# Substitutions in a minibinder against a DUF4440 domain-containing protein

The starting design was a 71-residue minibinder directed at a DUF4440 domain-containing protein from a Gemmatimonadota bacterium. All structures and binding effects described here were predicted by models and are not experimental results.

Target sequence: MEPQSSFKPRKNGSGRSPLLVAACALLPSLCGAQVDSASIRQVLAAEDRRFGAMVHADTSALGQLLATDLTYTHTDGAQNTRAEFLRIVGTGALRYASIAPEAREVRVFGSSAIVTGQSAMRVEAGGQAHAFRIRYLAVYRHGVRGWELIAWQSTRLPT

Starting design: SEDEEIFSAPFNRQLYPHLKKFPDKLKKEFRRLYRKAKKKGKFTEADFAYLFNKVWKKKNGGKPFPFEDLV

Structure prediction before any mutation:
Amino acid sequence: MEPQSSFKPRKNGSGRSPLLVAACALLPSLCGAQVDSASIRQVLAAEDRRFGAMVHADTSALGQLLATDLTYTHTDGAQNTRAEFLRIVGTGALRYASIAPEAREVRVFGSSAIVTGQSAMRVEAGGQAHAFRIRYLAVYRHGVRGWELIAWQSTRLPT
Amino acid sequence: SEDEEIFSAPFNRQLYPHLKKFPDKLKKEFRRLYRKAKKKGKFTEADFAYLFNKVWKKKNGGKPFPFEDLV
């Protein structure tokens, strides 16, 4: 019972395996997935910077992470433009005390990406603090400044 | 006008439909507090939301407005 060949990859190692090349050629979606892995990391990094800018009320940084044609839809269905959302954050009408994303899935389609995820939220508004969780969908576009948010929508999860 | 700007501000316009449903006594109280706060100096959207929630709690047994629905 012993198999082994010491066949392991030494010799057949042309180190850039023809199998890798063949797999990409035979499975276009896997080749797309390989190309998309860097984009997935970049999208999540942009989202993390956006959440950080929101938590710190850094509207200069936040503005660079929001597309000019943004539609930001809040959990009650109200929709804001980029300028309106920046104003809400900048005036302190809504303060994001913490945003703690959890499981997130990213799907990349060329210069566009969709993030679906959940997040624990702490916000302050009207002199009151609130803690809750959301499920969200975010759409990003890769532009000259990197990945920018073009659409956001969230739903409150039950406690 | 300055009042229109404050009431139409992005966060406050989500609150305005609820303000319109207050009993007349509480609408009058909100307007009095609003005018008093504006006379004291700079008045912001956050100040509007604070005053709204203050009157909301009077109508709702001390319970705050569900601002988590506006996130």

The binder's second helix lay against the target helix carrying Glu84, Arg87 and Ile88, while its fourth reached target Thr91 and the loop at Gly126 and Gly127. The binder's tail ran alongside target residues His74 to Asp76 and ended among hydrophobic side chains. Each mutant was compared with the parent sequence, meaning the best design up to that point.

## 1. E5Q

Glu5, in the binder's first helix, formed a salt bridge with target Arg87. The binder bearing E5Q was predicted to bind about as well as the parent sequence. Gln5 only grazed Arg87, which suggested that this charge pair was dispensable. Glu5 was kept.

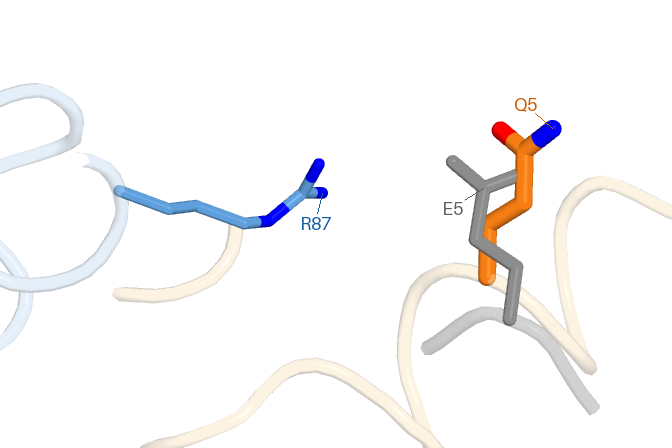
E5Q near target Arg87, with the old side chain in gray, the new one in orange and target residues in blue. Here and below, any dashes link polar atoms that lie close in one sampled model; the description keeps to bonds found in a majority of the models.

## 2. V71N

The binder's terminal Val71 rested against target Tyr96, Val123 and Phe132, and its backbone hydrogen-bonded to His74. V71N impaired predicted binding. The binder adopted a different pose, with the Asn71 backbone bonded to target Arg41. A polar amide probably suited the hydrophobic patch poorly, and Val71 stayed.

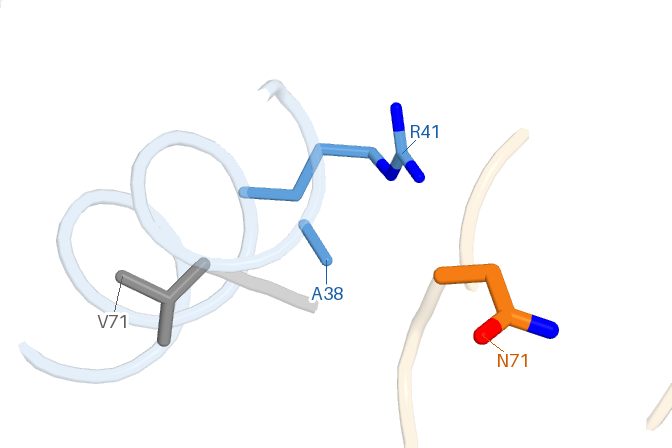
V71N with target Ala38 and Arg41, the old binder overlaid on the new pose.

## 3. L70S

Leu70, in the tail, lay against target Asp76 and made a backbone hydrogen bond to His74. Computed binding of the L70S mutant was far weaker than that of the parent sequence. No reliable pose emerged, and the substitution was dropped. Serine may have offered too little nonpolar surface to seat the tail.

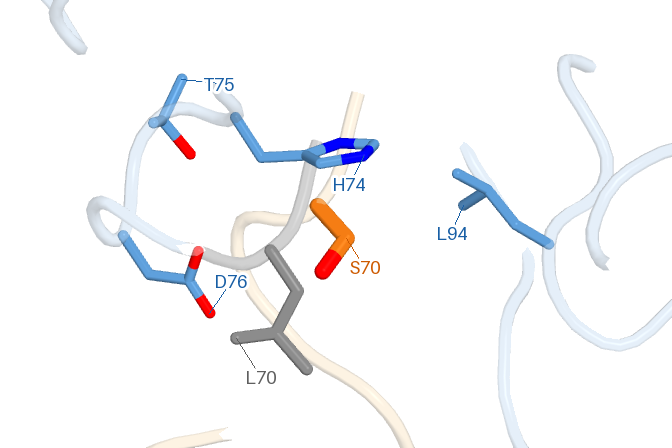
L70S with target His74, Thr75, Asp76 and Leu94.

## 4. R13H

Arg13, in the second helix, formed a salt bridge with target Glu84. The binder bearing R13H was predicted to bind less well than the parent sequence. His13 made no persistent contact, and the bridge from binder Glu5 to target Arg87 also disappeared. Shorter and mostly uncharged, histidine likely could not replace arginine, which was retained.

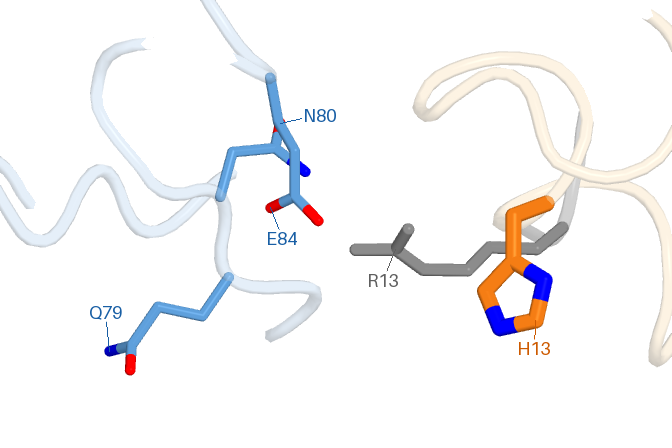
R13H with target Gln79, Asn80 and Glu84.

## 5. P64G

Pro64, in the loop leading to the tail, touched target Gln128. Introducing P64G left modelled binding essentially unchanged. Gly64 hardly reached Gln128, but binder Asn53 gained a hydrogen bond to that residue, perhaps compensating. Pro64 remained.

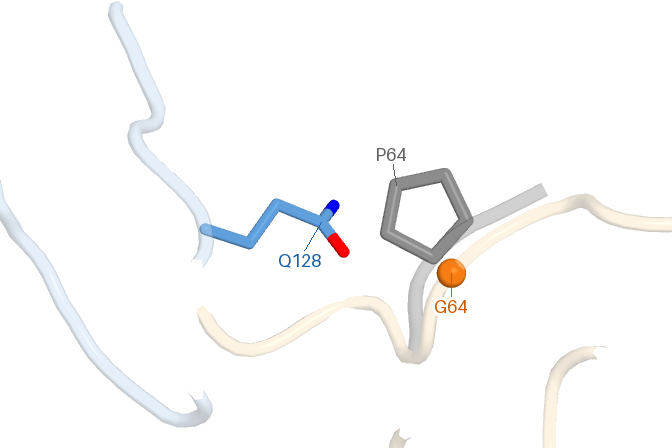
P64G beside target Gln128.

## 6. Y50K

Tyr50, in the fourth helix, lay over target Gly126 and Gly127. For the Y50K mutant, predicted binding was stronger, and it became the parent sequence.

Lys50 covered the same glycines. Binder Gln14 gained contact with target His74, while the Glu5 bridge to target Arg87 and the Phe11 contact with target Ala125 were lost. A flexible chain may have fitted the glycine loop more comfortably than a ring, though the contacts did not clearly explain the gain.

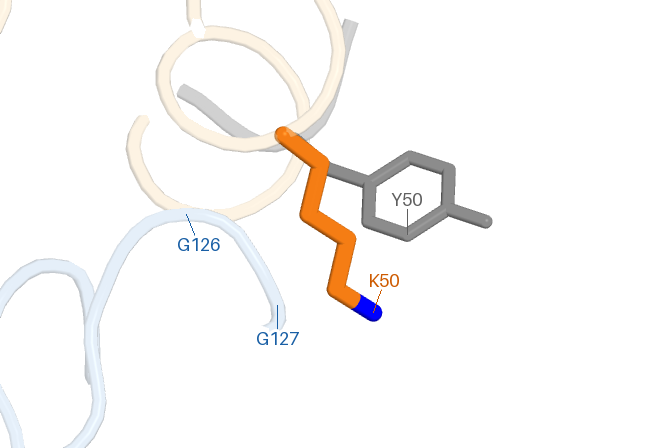
Y50K with target Gly126 and Gly127.

## 7. V71K

Val71 still sat against target Tyr96, Val123 and Phe132, its backbone now bonded to Ser154. The binder bearing V71K was expected to bind far more weakly than the parent sequence. It had no dependable pose and was discarded. Together with V71N, this suggested that the patch disfavored polar side chains, especially a long, charged one.

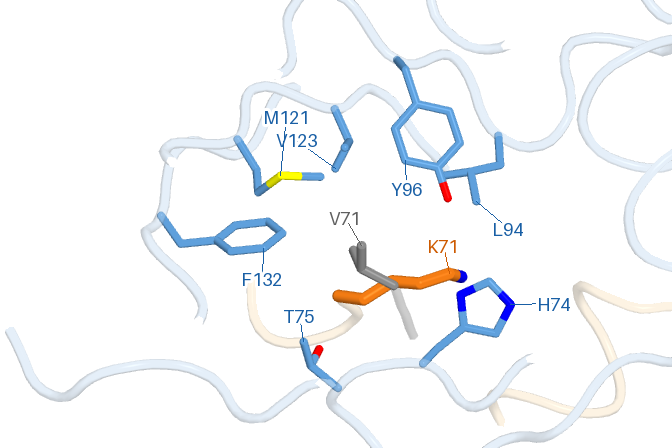
V71K with target His74, Thr75, Leu94, Tyr96, Met121, Val123 and Phe132.

## 8. L70Y

Leu70 contacted target Asp76 and bonded through its backbone to His74. In this binder, L70Y reduced predicted binding and was not kept. Tyr70 still touched Asp76, but its backbone bond moved to Thr75, and binder Gln14 lost target His74. The larger ring may have nudged the tail out of place.

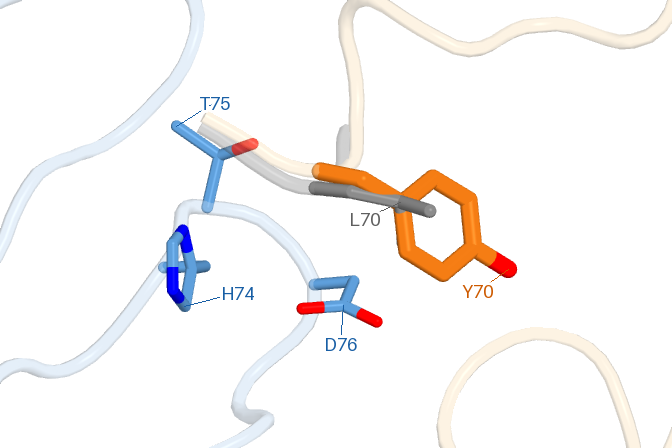
L70Y with target His74, Thr75 and Asp76.

## 9. N53F

Asn53, in the fourth helix, touched target Gly126 and hydrogen-bonded to its backbone. Modelled binding of the N53F mutant was weaker than that of the parent sequence, so Asn53 stayed.

Phe53 lay against target Ala125 and Gly126 but could not make the hydrogen bond. Binder Lys50 lost both glycines, and binder Phe67 traded Gly126 for Val123 and Gln128. The ring apparently crowded its neighbors while removing a partner for the exposed backbone.

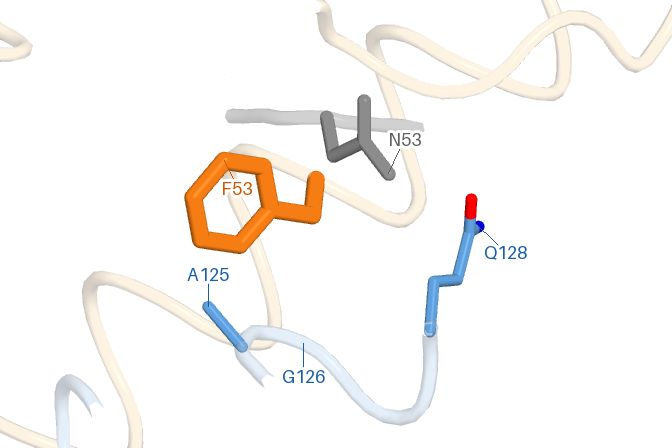
N53F with target Ala125, Gly126 and Gln128.

## 10. A9W

Ala9, between the first two helices, scarcely reached target Arg87. The binder bearing A9W was predicted to bind less well than the parent sequence and was set aside. Trp9 did settle against Arg87, and binder Leu70 gained a backbone bond to target Thr75, so the contacts did not account for the decline.

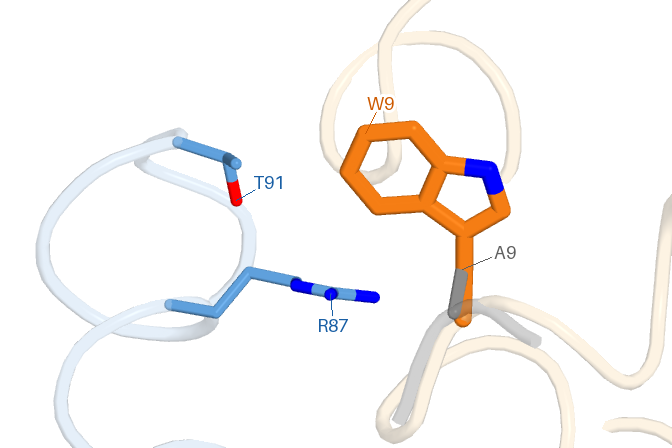
A9W with target Arg87 and Thr91.

## 11. E45D

Glu45, in the fourth helix, formed a salt bridge with target Arg87. Introducing E45D improved computed binding, and the substitution joined Y50K in the parent sequence.

Asp45 kept the bridge and also touched target Thr91. Binder Ser8 gained a backbone bond to Arg87, Phe11 regained target Ala125, and Val71 reached target Leu94. The shorter acid may have let the binder sit closer while preserving the charge pair.

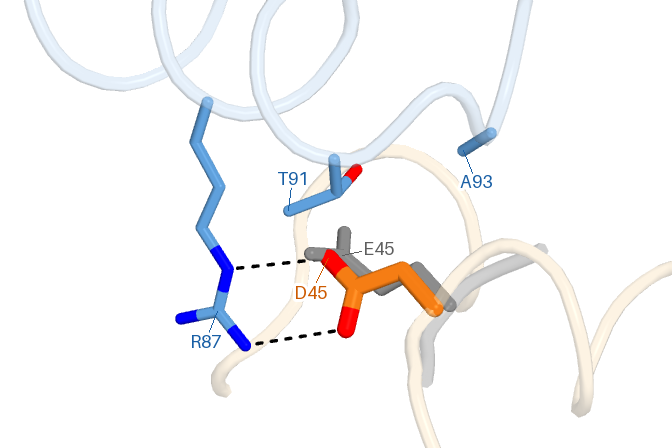
E45D with target Arg87, Thr91 and Ala93.

## 12. L70M

Leu70 retained its contact with target Asp76 and its backbone bond to His74. For the L70M mutant, predicted binding fell below that of the parent sequence, so leucine stayed.

Met70 bonded through its backbone to His74 and Thr75 but no longer lay against Asp76. Hydrogen bonds from binder Ser8 to target Arg87 and from binder Gln14 to Asp76 were also lost. With serine, tyrosine and methionine all faring worse, leucine's branched shape seemed to matter as well as its hydrophobicity.

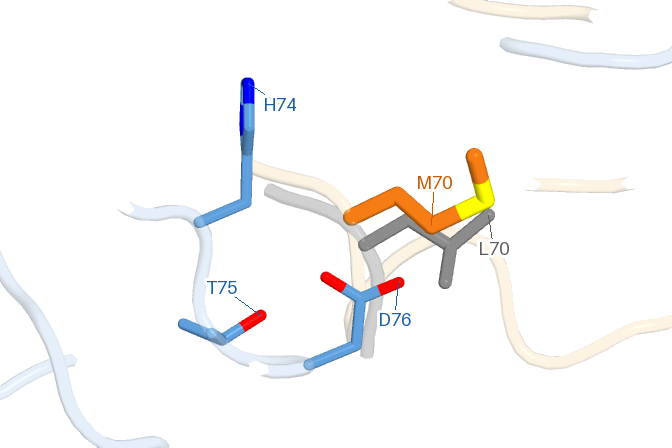
L70M with target His74, Thr75 and Asp76.

## 13. K57Q

Lys57, in the fourth helix, only brushed target Gln128. The binder bearing K57Q was expected to bind about as well as the parent sequence. Gln57 was equally peripheral, so the charge here probably mattered little. Lys57 was kept.

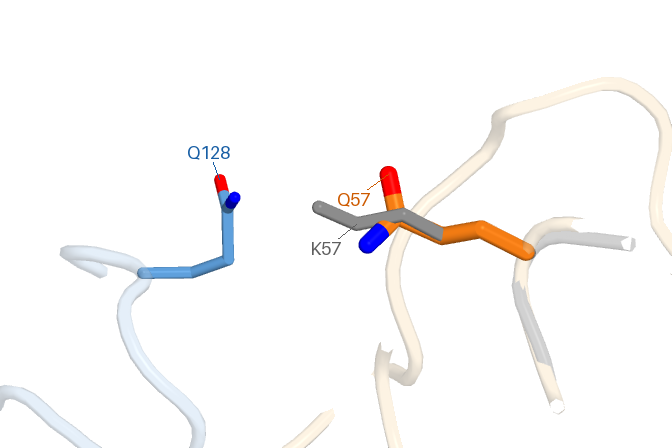
K57Q near target Gln128.

## 14. P10Y

Pro10, in the second helix, nestled against target Glu84, Arg87 and Ile88. P10Y sharply impaired predicted binding and was rejected. The mutant could not be placed with confidence. Tyrosine was probably too large for this close approach of helices, and proline's backbone constraint may also have been missed.

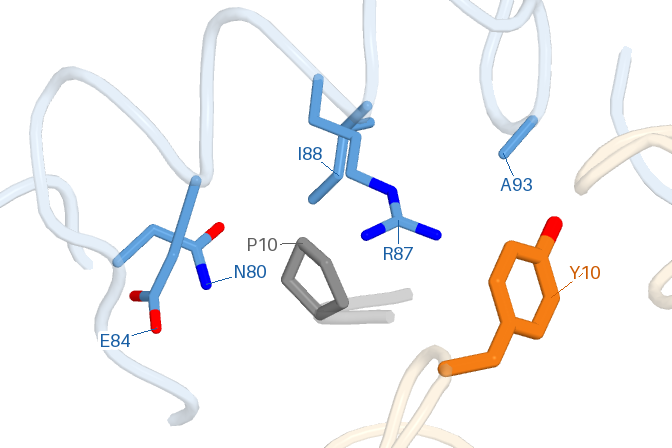
P10Y overlaid on the earlier design's pose, with target Asn80, Glu84, Arg87, Ile88 and Ala93.

## 15. E68P

Glu68, in the tail, formed a salt bridge with target Arg156, a hydrogen bond to His130 and a backbone bond to Thr75, and also touched Phe132. Computed binding of the E68P mutant was far weaker than that of the parent sequence, so Glu68 remained.

Pro68 lay against His130, Phe132 and Arg156 but made none of those polar bonds, the likely cause of the drop. Binder Asn53 gained a bond to target Gln128, while Ser8 lost its bond to target Arg87 and Phe11 lost target Ala125.

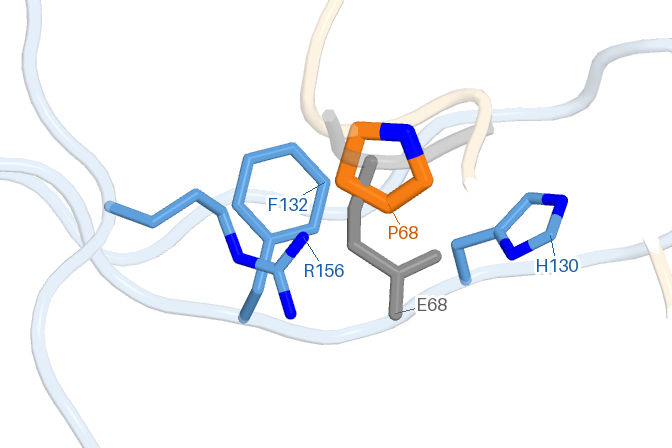
E68P with target His130, Phe132 and Arg156.

## 16. P64L

Pro64 again rested against target Gln128. The binder bearing P64L was predicted to bind less well than the parent sequence and was dropped. Leu64 kept that contact, but binder Ser8 lost its bond to target Arg87. Since glycine had been tolerated, added bulk was a likelier cause than lost rigidity.

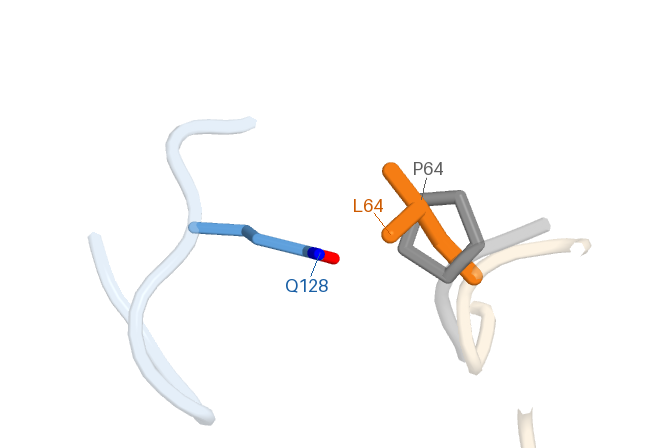
P64L beside target Gln128.

## 17. S8E

Ser8, in the first helix, hydrogen-bonded through its backbone to target Arg87. Introducing S8E had no clear effect on modelled binding, and Ser8 stayed. Glu8 made only marginal contact with Arg87 and formed no salt bridge. The backbone bond therefore appeared to contribute little.

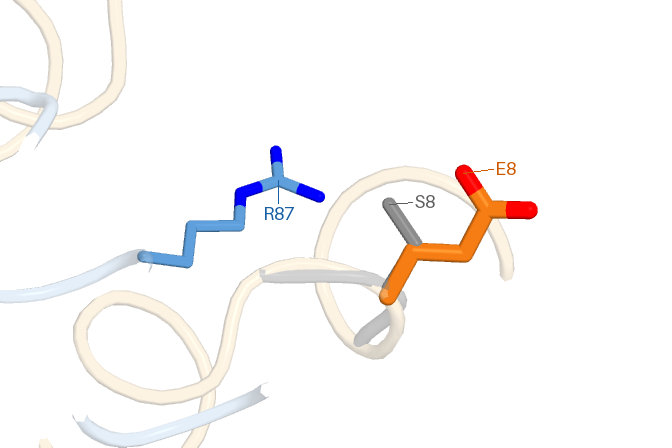
S8E near target Arg87.

## 18. D69N

Asp69, in the tail, formed a salt bridge with target Arg156 and backbone hydrogen bonds with Thr75 and Asp76. For the D69N mutant, predicted binding was stronger, and it became the parent sequence.

Asn69 kept both backbone bonds and met Arg156 with a hydrogen bond, although binder Ser8 lost its bond to target Arg87. With binder Glu68 already paired to Arg156, removing a second negative charge may have eased repulsion near target Asp76.

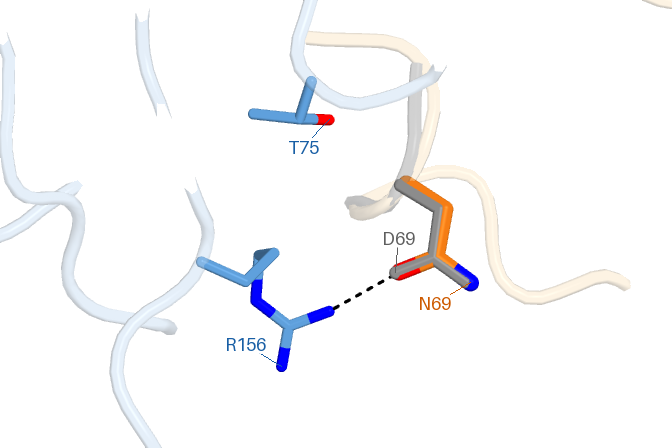
D69N with target Thr75 and Arg156.

## 19. A9Q

Ala9 lay at the edge of contact with target Arg87. The binder bearing A9Q was expected to bind more weakly than the parent sequence, so alanine was retained. Gln9 gained a hydrogen bond to Arg87, which did not explain the result. As with tryptophan, a larger side chain may have disturbed the turn between the binder's helices.

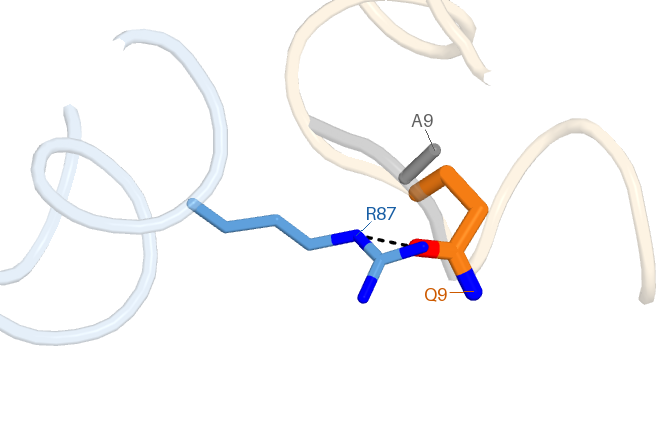
A9Q near target Arg87.

## The final design and what the target favors

The best design carried E45D/Y50K/D69N. It was predicted to bind far better than the starting design, with a confidently modelled interface.

Final sequence: SEDEEIFSAPFNRQLYPHLKKFPDKLKKEFRRLYRKAKKKGKFTDADFAKLFNKVWKKKNGGKPFPFENLV

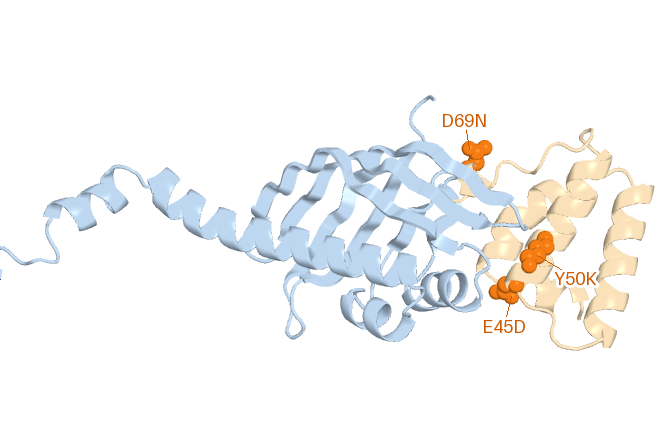
The final complex, with the target in pale blue, the binder in pale orange and side chains that differ from the start as orange spheres.

The predictions favored a precisely fitted tail. Binder position 71 called for a hydrophobic residue such as valine against target Leu94, Tyr96, Val123 and Phe132, and leucine was preferred at 70. Glutamate at 68 and neutral asparagine at 69 suited target Arg156, while the tail's backbone bonded to His74, Thr75 and Asp76.

Against the target helix, the models favored compact Pro10, Arg13 opposite target Glu84, and the short acid Asp45 opposite target Arg87. At the glycine loop they preferred Lys50 and the hydrogen-bonding Asn53 to the aromatic rings tried. Binder Phe11 and Phe67 supplied nonpolar contacts but were never varied.

Positions 5, 8 and 57 tolerated the substitutions tested. The predictions argued against added bulk at 9, 10 and 64, proline at 68, and polar or charged side chains at 71, and they did not reliably reward an extra contact with target Arg87.